The starting design is a 72-residue helical minibinder that lays its second and third helices against a largely hydrophobic, helical surface of serine O-acetyltransferase from Pseudomonadota.

Target: MVNKFLSLGRFFYSSRLFVLGELIRISIRLIFGCSIDPRTKIGKDVVFGYNGIGIVIHPNVVIGNNVTIAQNCTIGGKFGCKRLPEISDNVYIGAGAVIIGDVKIGDGAVIGANAVVTKSVPSNITVVGVPAREIKK

Starting design: GDGLSEDEMEELVKALAEDDEEGWEKLFDIVERLVREIQEAKDDGDWERVPPLMIYLSRIVFMLIAAGILRQ

Computed backbone of the complex, before any changes:
Amino acid sequence: MVNKFLSLGRFFYSSRLFVLGELIRISIRLIFGCSIDPRTKIGKDVVFGYNGIGIVIHPNVVIGNNVTIAQNCTIGGKFGCKRLPEISDNVYIGAGAVIIGDVKIGDGAVIGANAVVTKSVPSNITVVGVPAREIKK
Amino acid sequence: GDGLSEDEMEELVKALAEDDEEGWEKLFDIVERLVREIQEAKDDGDWERVPPLMIYLSRIVFMLIAAGILRQ
Repeated sequence: MVNKFLSLGRFFYSSRLFVLGELIRISIRLIFGCSIDPRTKIGKDVVFGYNGIGIVIHPNVVIGNNVTIAQNCTIGGKFGCKRLPEISDNVYIGAGAVIIGDVKIGDGAVIGANAVVTKSVPSNITVVGVPAREIKK
Repeated sequence: GDGLSEDEMEELVKALAEDDEEGWEKLFDIVERLVREIQEAKDDGDWERVPPLMIYLSRIVFMLIAAGILRQ
């Protein structure tokens, strides 16, 4: 359901119906308990766990296609850093993960639950922990 | 084109609250058509058409919000 609200909000903003776009943005926060702006660049087939509950995403974050973001994730800025995270395609972000600062999450990466990611993650790599570290096979 | 009856609105709200994909497709089709009609009315200078279209679009948005609340 949250993806449908996001799509409608984006359509209103792009149609210059800014008041209706703002109404949708506020409704997302109140109904779903998340902070996700419809104008955020979000690819196709993105899944927000439990309709986004507890998810906070900075509007200038970029999210690719086929990304799963579990509940209670934070994707945003880091103090002293102007750039925001870029999430590539086919990424899984586990519940309660924190992704902050000038980082790129590579295609097919897996972010473990409650991981704190402050450095870029290469494609197809799994990271876990605080600070997030690669799991070796 | 024509607006939804009160019964059709209630059925659509129920479908949206159930997260029914056909209900969502119908909603987006109605919204896209209404937004296009509003723009065409403005482009044609037919400003008498704009307020009724905006009122109906607002009703559709409040119906969506109601569906989201009911799902909770």

At one end, binder Asp19, Glu21, Trp24 and Phe28 gather around target Met1 to Leu8. Binder Val31, Val35, Leu57 and Val61 cover the region of target Phe11 and Phe12, while binder Ile65 and Ile69 reach target Leu23 and Ile31, respectively.

All structures and all verdicts on binding here come from computation, not measurement. Each variant is built on the incumbent, the best design so far, and compared with it. Residues belong to the binder unless marked as the target's.

## Variant 1

What do p.Glu32Lys and p.Gln39Arg do?

Prediction: The variant is predicted to bind more tightly. Lys32 rests on target Phe11 as glutamate did, and position 39 stays clear of the target, so neither site explains the gain. Elsewhere, Asp19 gains a hydrogen bond to the backbone of target Met1. Both changes enter the incumbent.

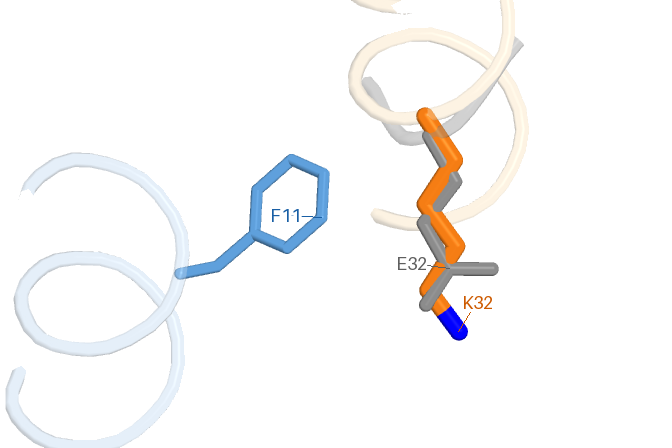
p.Glu32Lys beside target Phe11, with the old side chain gray, the new one orange and target residues blue. Here and below, any dashes link polar atoms that lie close in one sampled model; the text counts only contacts that most of the models share.

## Variant 2

How do p.Leu57Ile and p.Leu64Glu fare?

Prediction: Modelled binding is about the same, and the incumbent stays. Ile57 preserves the hydrophobic contact with target Phe12 and Leu20. Glu64 loses target Leu8 but keeps target Phe5, suggesting that this position tolerates some polarity.

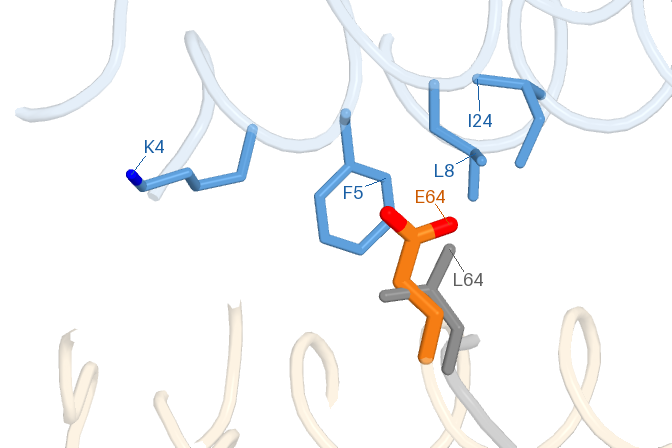
p.Leu64Glu with target Lys4, Phe5, Leu8 and Ile24.

## Variant 3

What follows from p.Glu21Asp, p.Phe62Tyr and p.Ile69Thr?

Prediction: Binding is expected to be weaker. Asp21 retains the salt bridge to target Lys4, but Tyr62 leaves target Leu23 and Thr69 only grazes target Ile31. Added hydroxyls may suit these nonpolar partners poorly.

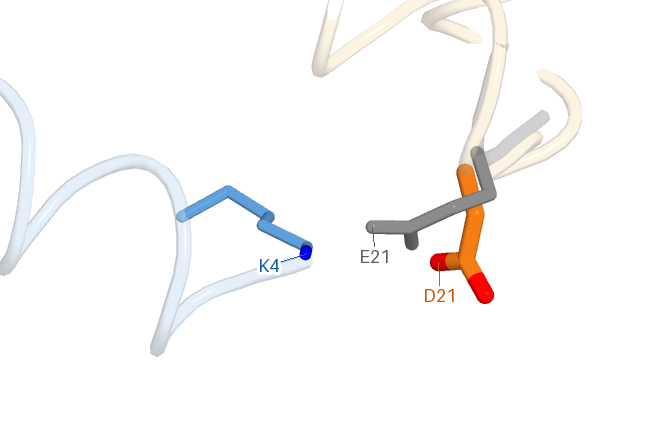
p.Glu21Asp beside target Lys4.

## Variant 4

And p.Asp2Ile, p.Phe28Met and p.Leu64Ile?

Prediction: This design is predicted to bind more weakly. Position 2 stays off the interface, and Ile64 keeps target Phe5 and Leu8. Met28 retains target Leu8 but loses the ring's contact with target Lys4 and Ser7. Asp19 trades its hydrogen bond for a salt bridge to target Lys4, while Trp24 and Val31 lose some packing. Thinner coverage may be the cost.

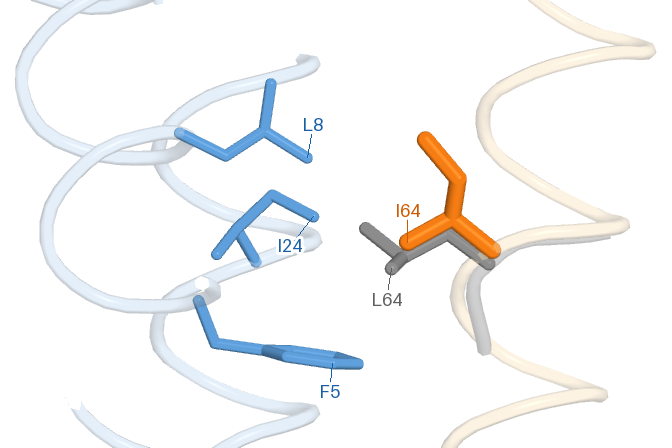
p.Leu64Ile with target Phe5, Leu8 and Ile24.

## Variant 5

What about p.Glu21Trp with p.Phe28Leu?

Prediction: The pair is predicted to bind far more weakly, with no reliable placement on the target. Tryptophan cannot replace Glu21's salt bridge, and leucine is smaller than Phe28, so target Lys4 may lose both partners.

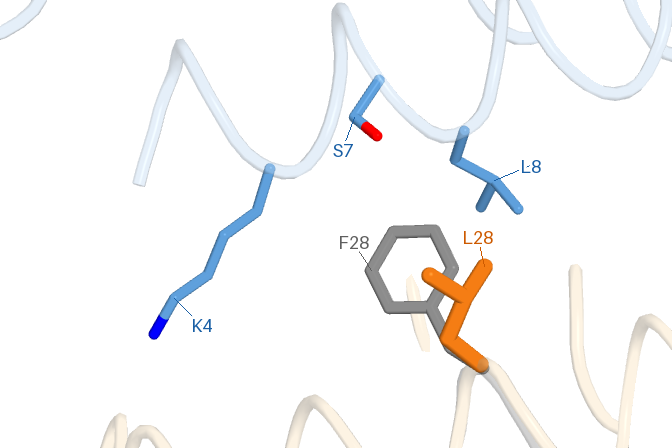
p.Phe28Leu with target Lys4, Ser7 and Leu8.

## Variant 6

How do p.Val31Leu, p.Leu57Asn and p.Phe62Ala affect binding?

Prediction: Computed binding is much weaker, and the binder's position is uncertain. The original residues all meet hydrophobic partners: target Phe12 for positions 31 and 57, target Leu23 for 62. Added bulk, added polarity or the lost ring could each contribute.

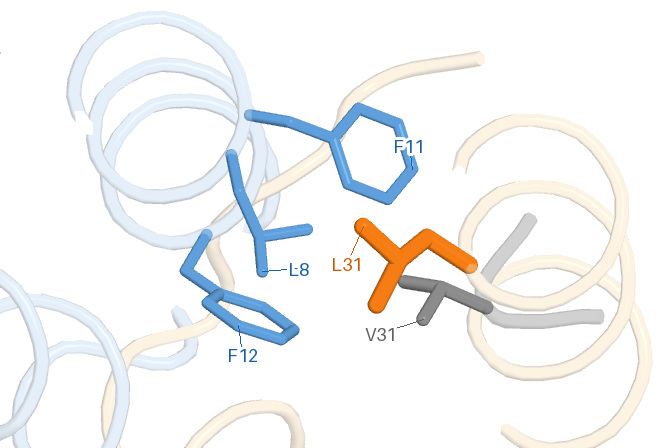
p.Val31Leu, laid onto the earlier pose, with target Leu8, Phe11 and Phe12.

## Variant 7

Where do p.Asp19Glu and p.Leu64Phe lead?

Prediction: They lead to weaker predicted binding. The longer Glu19 loses the hydrogen bond and merely brushes target Met1. Phe64 adds target Lys4 to its contacts, but Trp24 loses target Phe5, perhaps displaced by the new ring.

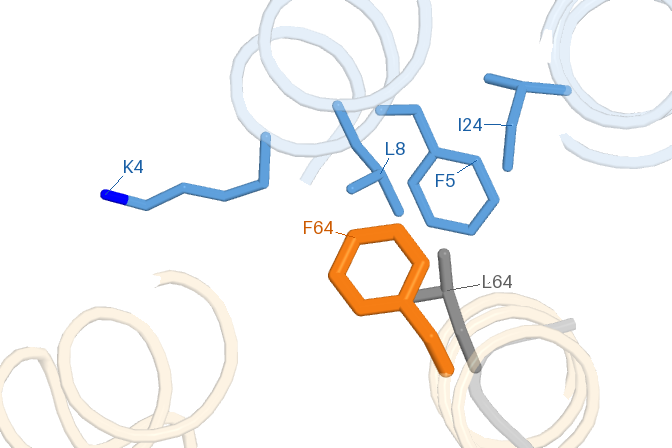
p.Leu64Phe with target Lys4, Phe5, Leu8 and Ile24.

## Variant 8

What happens with p.Trp24Leu and p.Val61Met?

Prediction: The variant is expected to bind far more weakly, and no dependable pose emerges. Leucine probably cannot span target Met1, Lys4 and Phe5 as tryptophan does, and methionine may overfill valine's space against target Phe12.

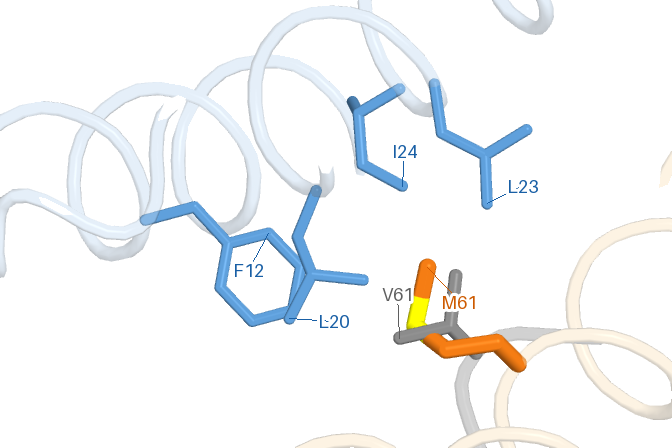
p.Val61Met with target Phe12, Leu20, Leu23 and Ile24.

## Variant 9

What comes of p.Asp19Asn and p.Leu57Val?

Prediction: Modelled binding weakens sharply, leaving the pose unresolved. Asn19 removes a negative charge at the target's amino terminus, and the shorter Val57 may fall short of target Phe12 and Leu20.

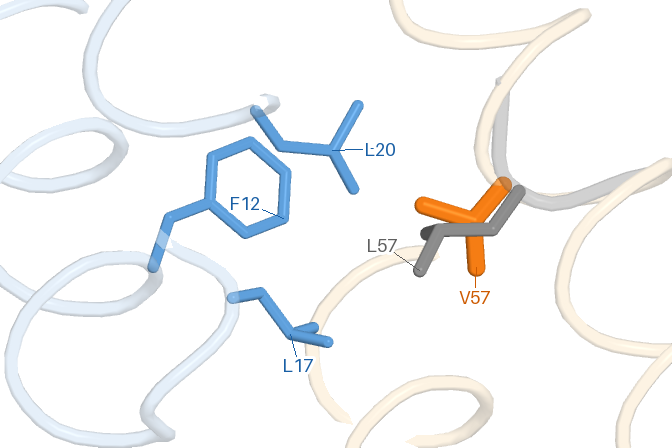
p.Leu57Val with target Phe12, Leu17 and Leu20.

## Variant 10

Consider p.Leu57Glu and p.Ile69Tyr: what results?

Prediction: Far weaker binding is predicted, without a trustworthy pose. Glu57 would put a charge against nonpolar target Phe12 and Leu20, and Tyr69 may be too bulky beside target Ile31.

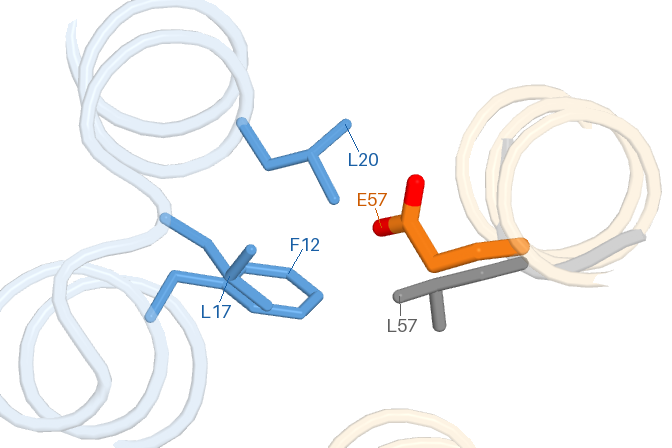
p.Leu57Glu, laid onto the earlier pose, with target Phe12, Leu17 and Leu20.

## Variant 11

What is the effect of p.Ile65Phe and p.Arg71Leu?

Prediction: The design is predicted to bind more weakly. Leu71 keeps target Met1. Phe65 keeps target Ser27 but moves from target Leu23 to target Leu30 and Ile31, apparently taking Ile69's place against the latter. Asp19 also loses its hydrogen bond.

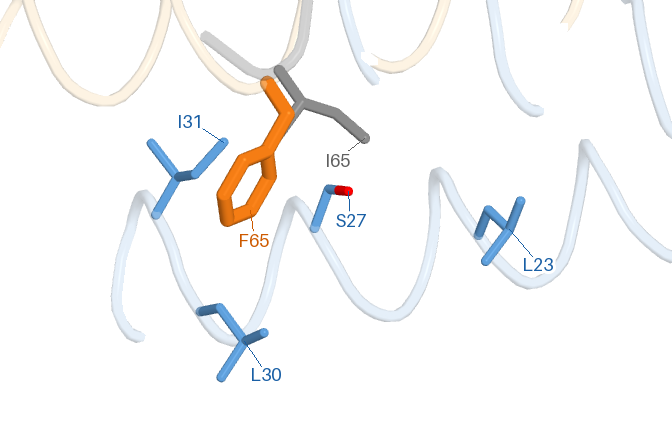
p.Ile65Phe with target Leu23, Ser27, Leu30 and Ile31.

## Variant 12

How does p.Asp19Ala with p.Arg39Gln compare?

Prediction: It is expected to bind much more weakly. Ala19 cannot offer a side-chain hydrogen bond and leaves target Met1, while position 39 remains out of contact. Packing along the second helix rearranges, and a new salt bridge from Glu25 to target Lys4 does not appear to compensate.

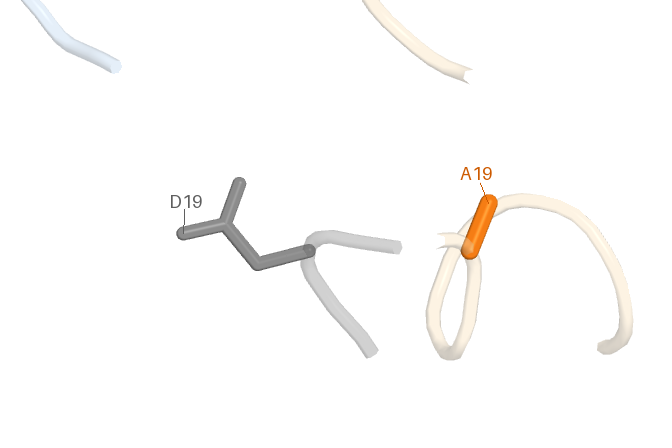
p.Asp19Ala, with the old binder laid onto the new pose and no target residue close enough to draw.

## Variant 13

What do p.Lys32Glu and p.Leu64Lys bring?

Prediction: Computed binding is weaker. Glu32 still meets target Phe11, but Lys64 loses target Leu8 and scarcely reaches target Phe5. Trp24 and Arg71 leave target Met1. Since Glu64 was tolerated, positive charge near target Lys4 may be unwelcome, though reverting position 32 could also matter.

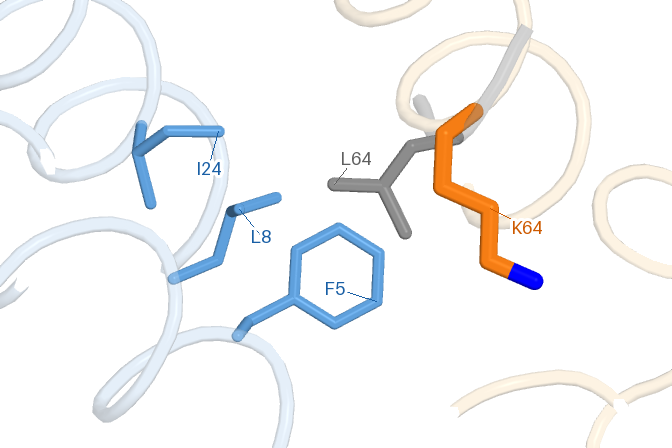
p.Leu64Lys with target Phe5, Leu8 and Ile24.

## Variant 14

How about p.Phe28Tyr and p.Leu64Phe?

Prediction: Together they are predicted to bind far more weakly. Tyr28 gains a hydrogen bond to the backbone of target Lys4 but loses target Ser7. Phe64 again reaches target Lys4 as Trp24 loses target Phe5, and Asp19 leaves target Met1 altogether. The enlarged side chains may crowd this corner.

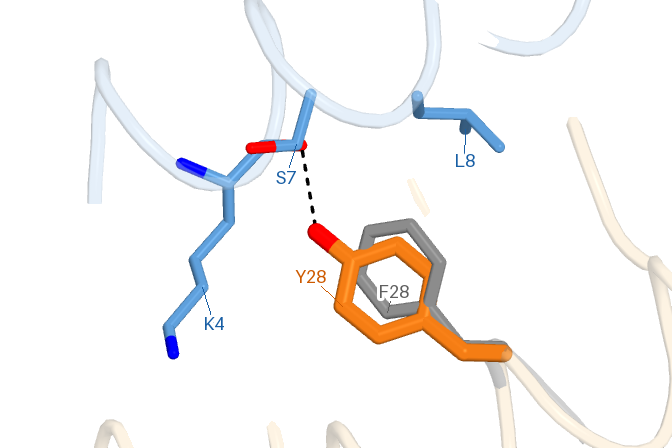
p.Phe28Tyr with target Lys4, Ser7 and Leu8.

## Variant 15

What do p.Val61Ile and p.Ile69Val do?

Prediction: Expected binding is weaker. Ile61 keeps target Phe12 and Val69 keeps target Ile31, yet Leu57 loses target Phe12 and Ile65 loses target Ser27. Small size differences may be enough to unsettle the third helix.

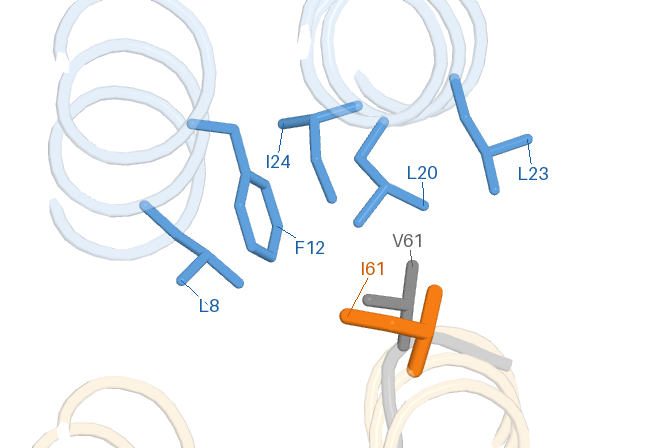
p.Val61Ile with target Leu8, Phe12, Leu20, Leu23 and Ile24.

## Variant 16

What follows from p.Arg39Ile and p.Arg71Tyr?

Prediction: The variant is predicted to bind more weakly. Position 39 stays away from the target, and Tyr71 lies against target Met1 as arginine did. The contacts leave the decline unexplained.

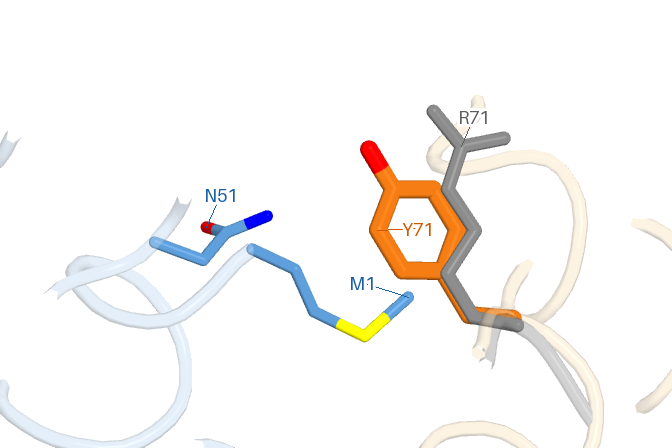
p.Arg71Tyr with target Met1 and Asn51.

## Variant 17

How do p.Glu21Val and p.Phe28Leu fare?

Prediction: Modelled binding is weaker. Val21 loses the salt bridge, and Leu28 makes no lasting contact with the target. Asp19 pairs with target Lys4 but gives up its hydrogen bond, and Trp24 loses target Met1 and Phe5. Leucine seems to lack the reach needed here.

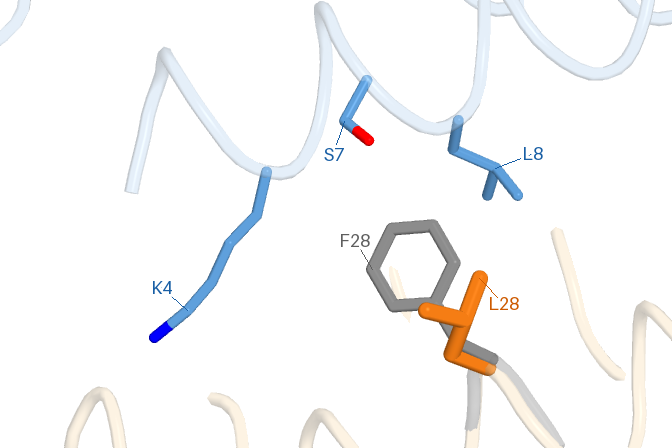
p.Phe28Leu with target Lys4, Ser7 and Leu8.

## Variant 18

And p.Leu16Ile with p.Asp19Gly?

Prediction: Much weaker binding is expected. Ile16 skims target Met1 as leucine did, but Gly19 loses both its packing and its hydrogen bond there. Val31, Leu57 and Leu64 also shed contacts, suggesting that Asp19 helps seat the whole binder.

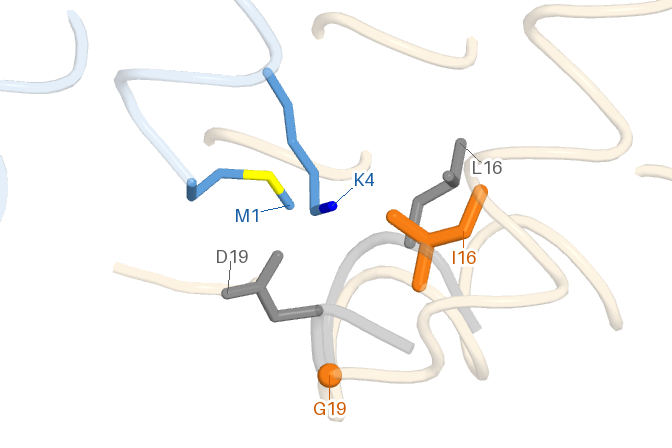
p.Asp19Gly and p.Leu16Ile with target Met1 and Lys4.

## Variant 19

What happens with p.Leu27Phe, p.Phe28Met and p.Arg71Asn?

Prediction: This combination is predicted to bind more tightly and becomes the incumbent. Phe27 reaches target Leu8, which Leu27 did not. Met28 keeps only target Leu8, and Asn71 keeps target Met1. Trp24 and Val31 lose some packing, but Asp19 adds a salt bridge and a backbone hydrogen bond to target Lys4. Met28 also appeared in variant 4, which lost ground, so its neighbours probably matter, though no single change can be credited.

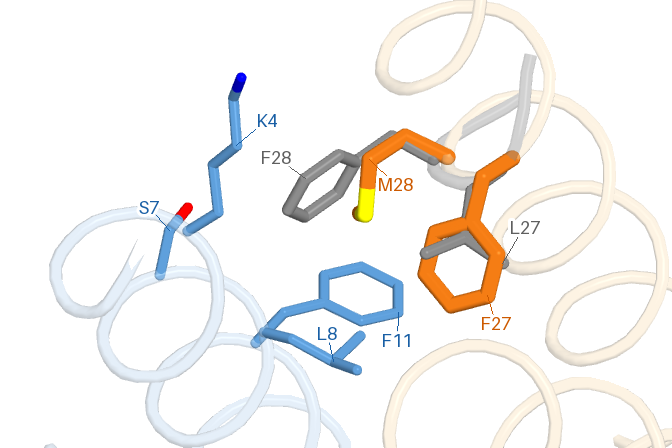
p.Phe28Met and p.Leu27Phe with target Lys4, Ser7, Leu8 and Phe11.

## What the target wants

The best design is variant 19, carrying p.Leu27Phe, p.Phe28Met, p.Glu32Lys, p.Gln39Arg and p.Arg71Asn. It is predicted to bind far more tightly than the start, with a confidently modelled interface.

Final design: GDGLSEDEMEELVKALAEDDEEGWEKFMDIVKRLVREIREAKDDGDWERVPPLMIYLSRIVFMLIAAGILNQ

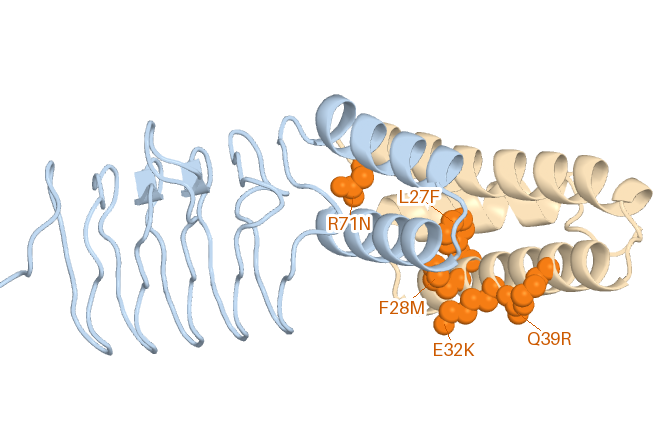
The final complex, with the target pale blue, the binder pale orange and side chains that differ from the start as orange spheres.

The predictions favor an acidic anchor at target Met1 and Lys4, supplied by Asp19 and Glu21 with Trp24 alongside. Every variant replacing Asp19 fared worse, although each carried another change too.

Beyond that anchor, they favor closely fitted hydrophobic side chains: Phe27 with Met28 on target Leu8, Val31 and Val35 on target Phe11, leucine or isoleucine at 57 with Val61 on target Phe12, Phe62 and Ile65 on target Leu23, and Ile69 on target Ile31. Position 64 accommodates leucine or glutamate against target Phe5. Lys32 with Arg39 is also favored, for reasons that remain unclear.

On the evidence of these combined changes, the predictions discourage small or polar residues at 57, leucine at 28, extra bulk at 61 or 65, and phenylalanine or lysine at 64.